The target was a DUF1579 domain-containing protein from Nocardia.

Target sequence: MKTDRTTNPAIADLAVLHGEWMIELSNTKFLPSPESRAQGRVVAEWLDNTALVMRQIGDGDAATWIIGRDQAESEYTVLYSDSRGSSRVYRMTLTDGDWQIWRTTTQSTQRFRGRVSGDGTGIIGEWEDSEDGTTWARDFTLEYRRVEAGR

Starting binder sequence: GLSKEEKKRLFKIYLQVLAIFKKFLKEANKAGLKDEEELYEKAKERFKEFFEEVKKKGLATQEQVDHFYEIIKHMVKFYLKSPFPPLMGNVTLN

Computed backbone of the complex, before any changes:
Amino acid sequence: MKTDRTTNPAIADLAVLHGEWMIELSNTKFLPSPESRAQGRVVAEWLDNTALVMRQIGDGDAATWIIGRDQAESEYTVLYSDSRGSSRVYRMTLTDGDWQIWRTTTQSTQRFRGRVSGDGTGIIGEWEDSEDGTTWARDFTLEYRRVEAGR
Amino acid sequence: GLSKEEKKRLFKIYLQVLAIFKKFLKEANKAGLKDEEELYEKAKERFKEFFEEVKKKGLATQEQVDHFYEIIKHMVKFYLKSPFPPLMGNVTLN
């Protein structure tokens, strides 16, 4: 039996991400044209009352996001792993539909800045990259559409 | 601009590039190649004969082949560094 709620107040606001999403990647240099899209699917489920787990499900490519928050802190911690052999820790906020994710390495900072629609059925945002923390270049646009929304 | 038929032809070439690149990545990973510059140089070697044949058949101009090499360069960067899986298994033309 699926549930879109948790009783843990430290992660309860993540409910807006819960469920199944079609995702679409665009505006990136590895695609052959401006009208080309790369598509995927993400399922976000509660891990008991401890975290939200988001999984990209697909054609041999796999990624997992484990999202939690210390109730005394304002920011979420995200543990990210994927089939490319990436293992990363991101920081995250999600407040009033404003969704931000970032991490800083010795070489660069990567960030996502997105907006959840008022009815909760869509999210659109952009991943950006900066080598100096002040000048940002768009890496790609990412859109989430809730499965039962609009098609 | 490009005609509708030319866009479709180039997209078919792109799908072939993507398939070749996926096989190349499996080989590169097995060989332990992790350096961005080295990986791109090896990718260029892998594609050399493919693009010579494409040009010989008149399916793409040299300028278009140069663009495909830029795409491949970004595929390498994305594979190594992207904060998100590249979704290369499901690319469509709208």

All structures and effects on binding described here were computed, not observed in experiments.

## Mutant 1

With Y14E+P86F+N90H, binding was expected to stay level with the parent, the starting binder. In helix 1, Glu14 traded tyrosine's hydrogen bond to the target's Phe30 backbone for one to Ser33. Loop residue Phe86 lay against target Asp61, Ala62 and Asp82 instead of Arg84, while His90 kept the backbone pairing with target Gln39.

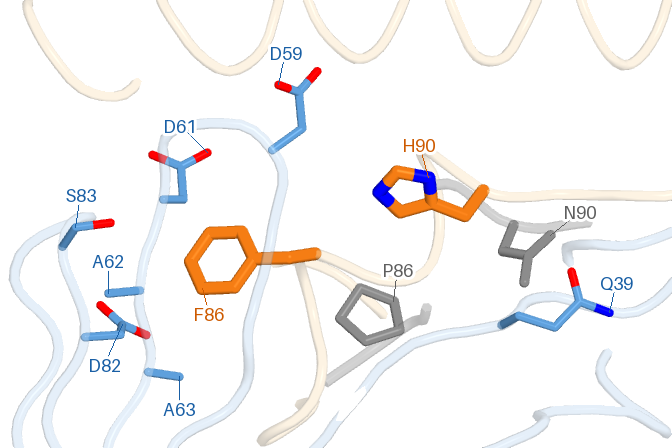
P86F+N90H near target Gln39, Asp61 and Asp82, with old side chains gray (overlaid on the new pose), new ones orange and target residues blue. Dashes in these pictures mark polar contacts in a single prediction; a bond that most other predictions lack is treated as absent in the text.

## Mutant 2

F84H+P85Y raised the predicted affinity and became the parent. In the loop, His84 stayed against target Trp65, Phe140 and Leu142, lost Ile23, and added hydrogen bonds to Gln56 and Trp127. Tyr85 packed against target Asp61 and Arg84, whereas proline had met Gln56, Ala63 and Tyr80. Either mutation could have supplied the gain.

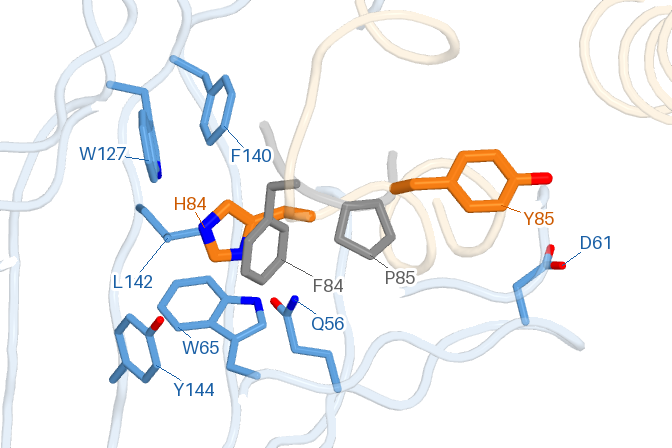
F84H+P85Y with target Gln56, Asp61, Trp65 and Trp127.

## Mutant 3

N29F+H84K tended to worsen modelled binding. Phe29, in helix 1, leaned more fully on target Arg84. Lys84 reached target Tyr144 but gave up histidine's contacts with Gln56, Trp65 and Trp127. A flexible, charged chain probably suited this largely aromatic pocket less well than a ring.

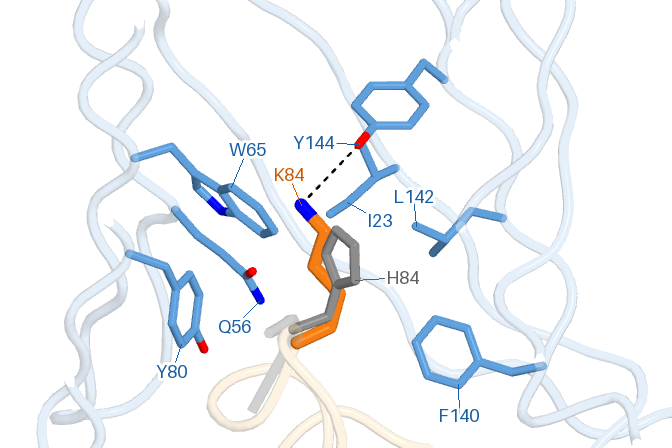
H84K among target Trp65, Phe140, Leu142 and Tyr144.

## Mutant 4

Once H67A+Y79D was introduced into helix 3, binding was expected to match the parent's. His67 had only grazed target Pro32. Asp79 lost tyrosine's packing against target Arg84 but kept the backbone hydrogen bond, suggesting that the ring was dispensable.

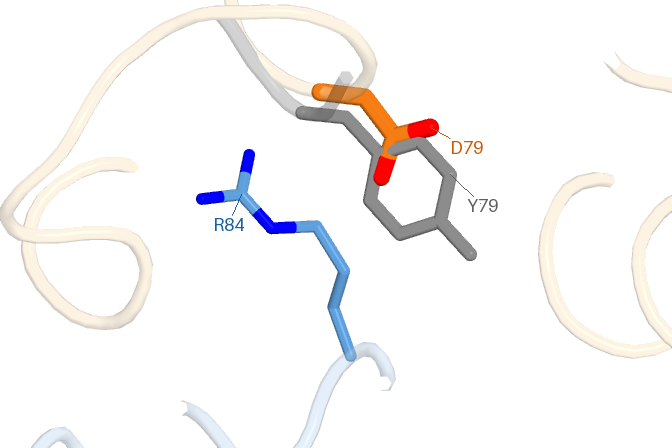
Y79D beside target Arg84.

## Mutant 5

Y85S+G89F sharply lowered the predicted affinity. Ser85 retained little of tyrosine's packing against target Asp61 and Arg84. Phe89 settled on target Ile23, Leu25 and Gly40, the patch used by binder Leu87, and binder Pro83 lost hydrogen bonds to target Gln56 and Trp65. Replacing glycine with a bulky ring may have distorted the loop.

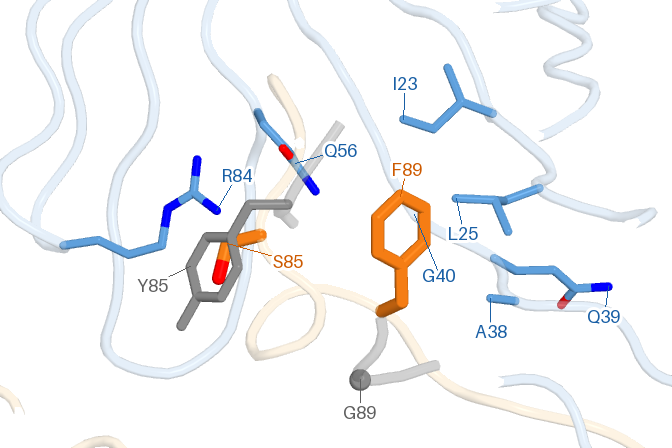
Y85S+G89F near target Ile23, Leu25 and Arg84, with the parent overlaid on the new pose.

## Mutant 6

Y79M+P86L tended to leave modelled binding alone. Met79 preserved the backbone hydrogen bond to target Arg84 without tyrosine's packing. Leu86 stayed on target Asp61 and Ala62 and exchanged Ala63 for Gln56, apparently gaining little from a larger hydrophobic group on this rather polar surface.

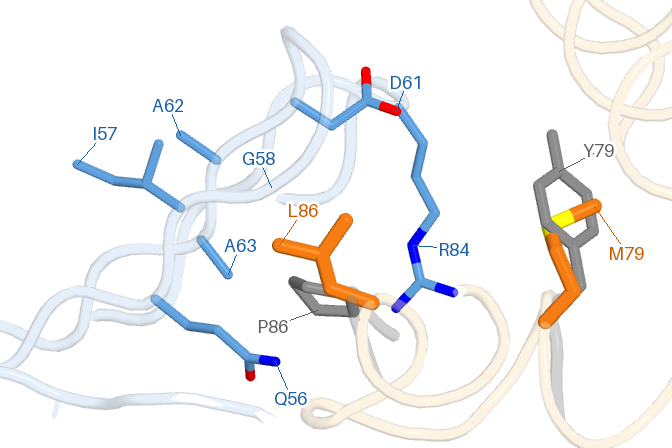
Y79M+P86L with target Gln56, Asp61, Ala62 and Arg84.

## Mutant 7

With Y14K+N94F, binding was expected to fall far below the parent's. Lys14 lost the hydrogen bond to the target's Phe30 backbone. At the binder's C-terminus, Phe94 bonded to target Ser33 instead of pairing with the Glu35 backbone. Mutant 1 had tolerated losing Tyr14, so a frayed strand end was a plausible cause, though lysine's charge could also have mattered.

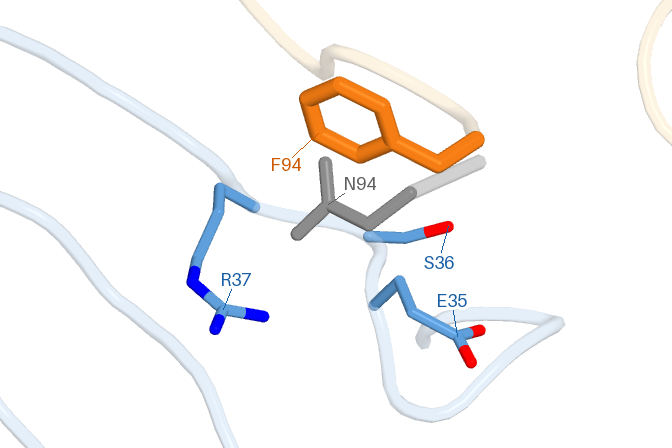
N94F near target Glu35, Ser36 and Arg37, with the parent overlaid on the new pose.

## Mutant 8

F78I+V91N greatly reduced the predicted affinity. In helix 3, Ile78 kept target Phe30 and Phe140 and met Asp139, but no longer reached Leu25. On the binder's strand, polar Asn91 scarcely touched target Leu31 and Ala38, where valine had packed. Both mutations weakened hydrophobic contacts, so either could have been responsible.

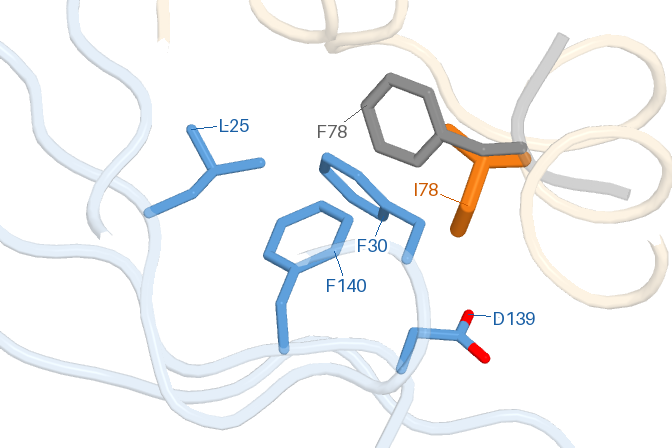
F78I among target Leu25, Phe30, Asp139 and Phe140.

## Mutant 9

Y85G+L87N made little difference to modelled binding. Gly85 shed tyrosine's packing, and Asn87 left target Ile23, Leu25 and Gly40 to hydrogen-bond with Gln56. That bond may have offset the losses. The tolerance of glycine at 85 also made Phe89 the likelier problem in mutant 5.

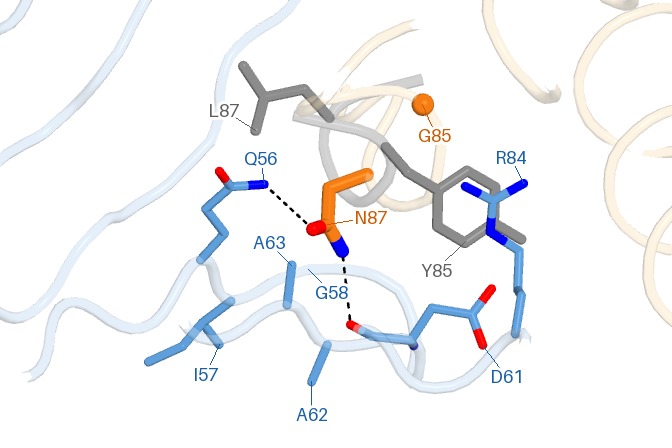
Y85G+L87N near target Gln56, Asp61 and Arg84.

## Mutant 10

With Q64N+H67R+P86G, binding was expected to increase, and this mutant replaced mutant 2 as the parent. In helix 3, position 64 made no lasting contact before or after, and Arg67 only brushed target Leu31. Gly86 exchanged proline's packing on target Asp61, Ala62 and Ala63 for a backbone hydrogen bond with Asp59. Glycine's flexibility and free amide NH, which proline lacks, offered a likely explanation, although it was never tested alone.

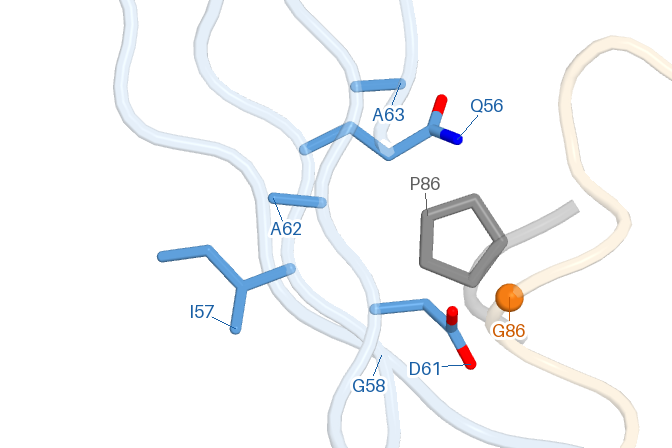
P86G beside target Gly58, Asp61 and Ala62.

## Mutant 11

Y14V+H74E lowered the predicted affinity. Val14 still touched target Pro32 but could not hydrogen-bond to the Phe30 backbone. Glu74, in helix 3, kept target Lys29 but lost histidine's packing on Phe30. Both mutations thus loosened the hold on the same target loop.

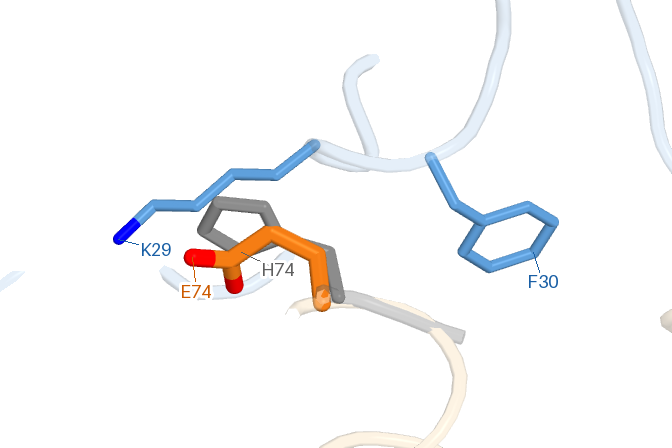
H74E beside target Lys29 and Phe30.

## Mutant 12

H84F+N94Q tended to improve modelled binding and became the next parent. The restored Phe84 gave up hydrogen bonds to target Gln56 and Trp127 but added packing on Ile23, Leu25 and Trp65. Gln94 kept the backbone pairing with target Glu35 and also reached Arg37. Better filling of the pocket may have helped, which would suggest that mutant 2 owed its gain to Tyr85; neither pair was separated.

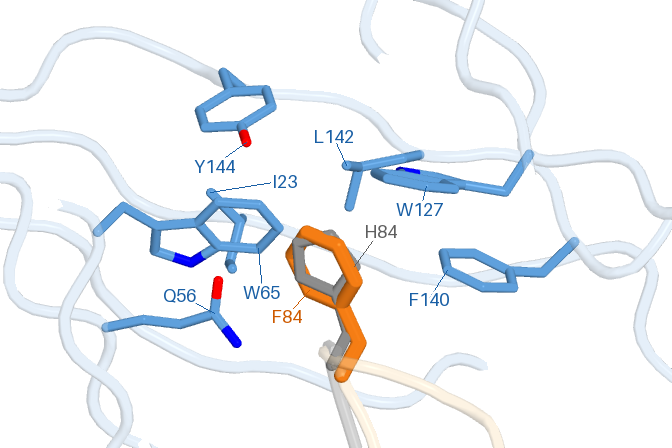
H84F among target Ile23, Trp65, Trp127 and Phe140.

## Mutant 13

Once M75Y+L80W was added to helix 3, binding was expected to decrease. Tyr75, like methionine, hardly met target Phe30. Trp80 kept the backbone hydrogen bond to target Arg88 and added packing on Arg84. These contacts did not explain the decline.

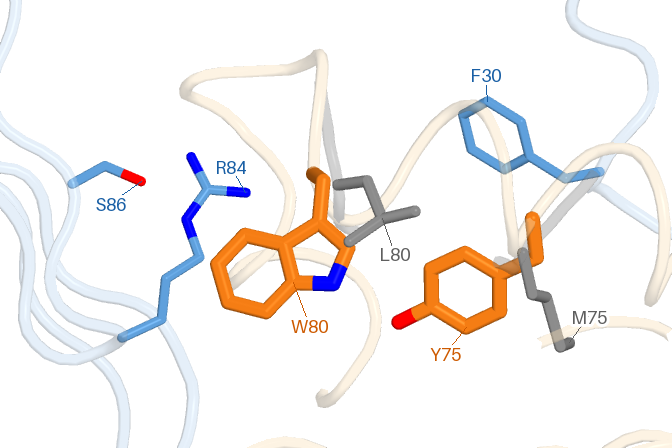
M75Y+L80W near target Phe30 and Arg84.

## Mutant 14

H74G+G86H+L87M reduced the predicted affinity. Gly74 left target Lys29 and Phe30 almost untouched and may have destabilized helix 3. His86 packed on target Gln56 but lost the backbone bond to Asp59. Met87 extended leucine's contacts to target Glu24 and Ala38, without rescuing the combination.

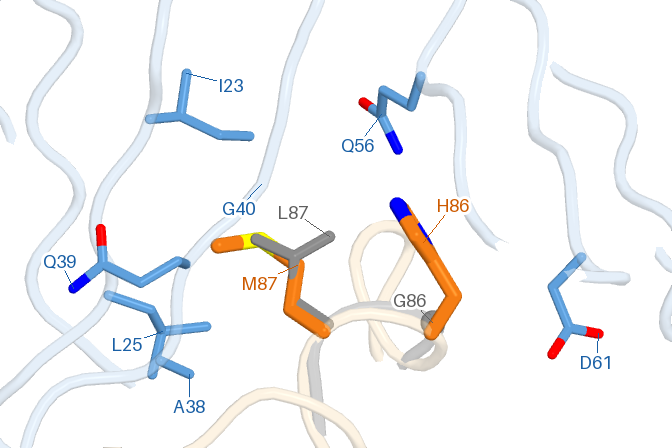
G86H+L87M with target Ile23, Leu25, Ala38 and Gln56.

## Mutant 15

F78W+L93I worsened modelled binding severely. Trp78 met the same target residues as phenylalanine: Leu25, Phe30 and Phe140. On the strand, Ile93 lost target Ser36, and binder Val91 came away from target Ala38. An oversized ring or a shifted strand could have accounted for the drop.

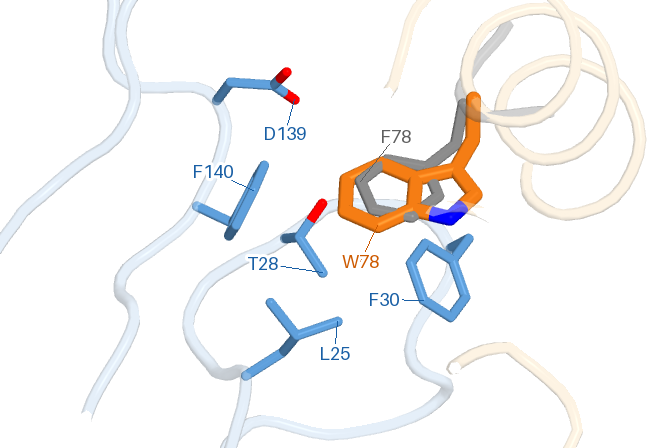
F78W among target Leu25, Phe30 and Phe140.

## Mutant 16

With F11N+L87T+T92L, binding was expected to remain about level. Asn11, in helix 1, lost contact with target Pro32. Thr87 covered target Leu25, Ala38 and Gln39 but left Ile23 and Gly40. Leu92 dropped threonine's hydrogen bond to target Gln39 yet kept the strand pairing with Arg37, apparently the more important interaction.

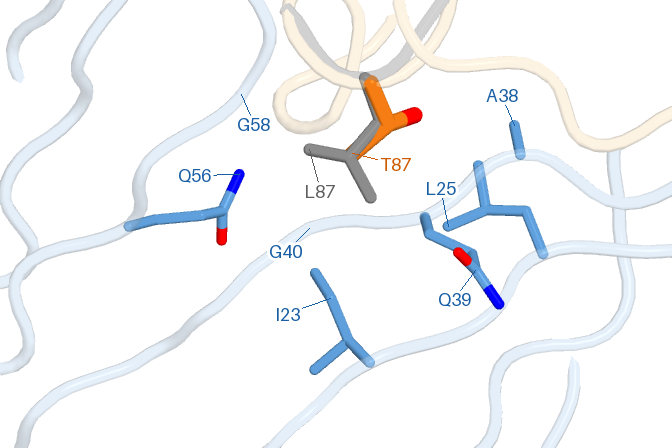
L87T near target Leu25, Ala38 and Gln39.

## Mutant 17

K7N+F78Y+K81Q lowered the predicted affinity. Asn7 removed helix 1's salt bridge to target Glu35, while Gln81 preserved the backbone bonds to target Arg88 and Gln110. Tyr78 kept phenylalanine's partners but brought a hydroxyl into a hydrophobic site. That hydroxyl or the missing salt bridge may have been costly.

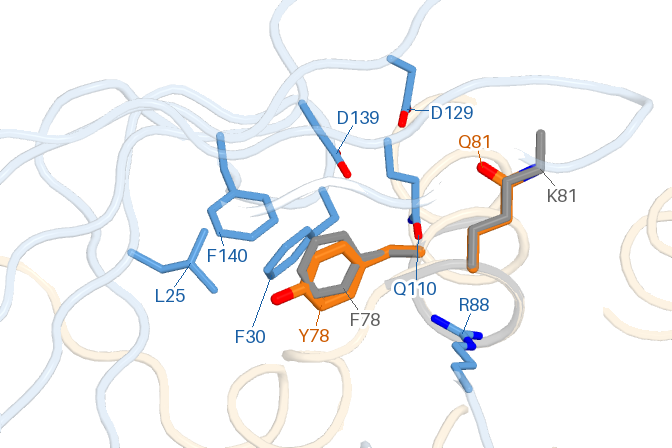
F78Y+K81Q with target Leu25, Phe30, Arg88, Gln110 and Phe140.

## Mutant 18

H74D+Y79E weakened modelled binding substantially. Asp74 still touched target Lys29 and Phe30. Glu79 kept only the backbone bond to target Arg84, and binder Tyr85 lost hydrogen bonds to target Asp61 and Ser83. Since an acid at 79 had been tolerated in mutant 4, a carboxylate against target Phe30 was the stronger suspect.

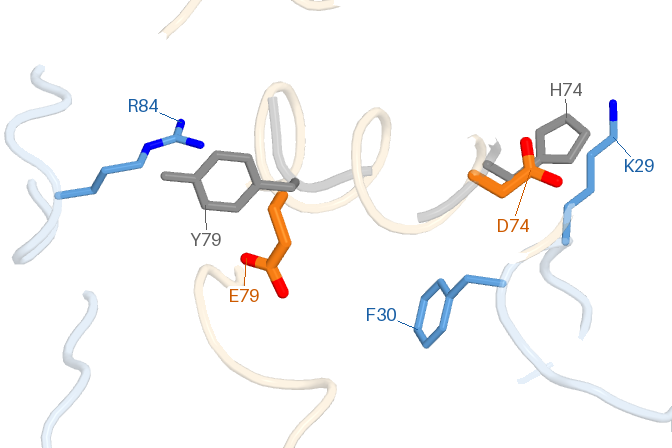
H74D+Y79E beside target Lys29, Phe30 and Arg84.

## The final design

Mutant 12 was the best design, with a confidently modelled interface and far stronger predicted binding than the start. It carried Q64N+H67R+P85Y+P86G+N94Q, position 84 having returned to phenylalanine.

Final binder sequence: GLSKEEKKRLFKIYLQVLAIFKKFLKEANKAGLKDEEELYEKAKERFKEFFEEVKKKGLATQENVDRFYEIIKHMVKFYLKSPFYGLMGNVTLQ

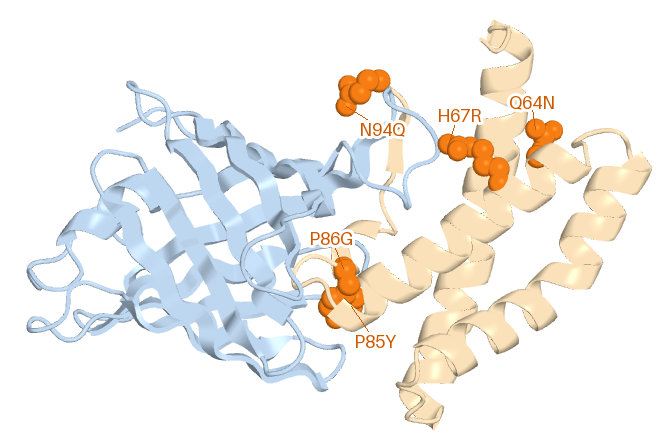
The final complex, with the target pale blue, the binder pale orange and side chains that differ from the start as orange spheres.

## What the target wanted

The predictions favored a binder loop seated in the target's aromatic pocket, with Pro83 and Phe84 against target Trp65 and Trp127, and Phe84 also reaching Ile23, Phe140 and Leu142. The best loop continued with Tyr85 and a Gly86 that bonded to the target's Asp59 backbone. Lysine at 84 and phenylalanine at 89 appeared only in poorer mutants.

On helix 3, they favored Phe78 against target Leu25, Phe30 and Phe140, and His74 against Lys29 and Phe30. Every mutant that changed either was predicted to bind worse, always alongside other mutations. Acids or glycine at 74, and isoleucine, tryptophan or tyrosine at 78, therefore looked best avoided.

They also favored a C-terminal strand paired with the backbones of target Glu35, Arg37 and Gln39, with hydrophobic Val91 and Leu93 and a polar amide, rather than phenylalanine, at 94. Binder positions 11, 79, 87, 90 and 92 accepted quite different side chains and appeared to offer the most room for change.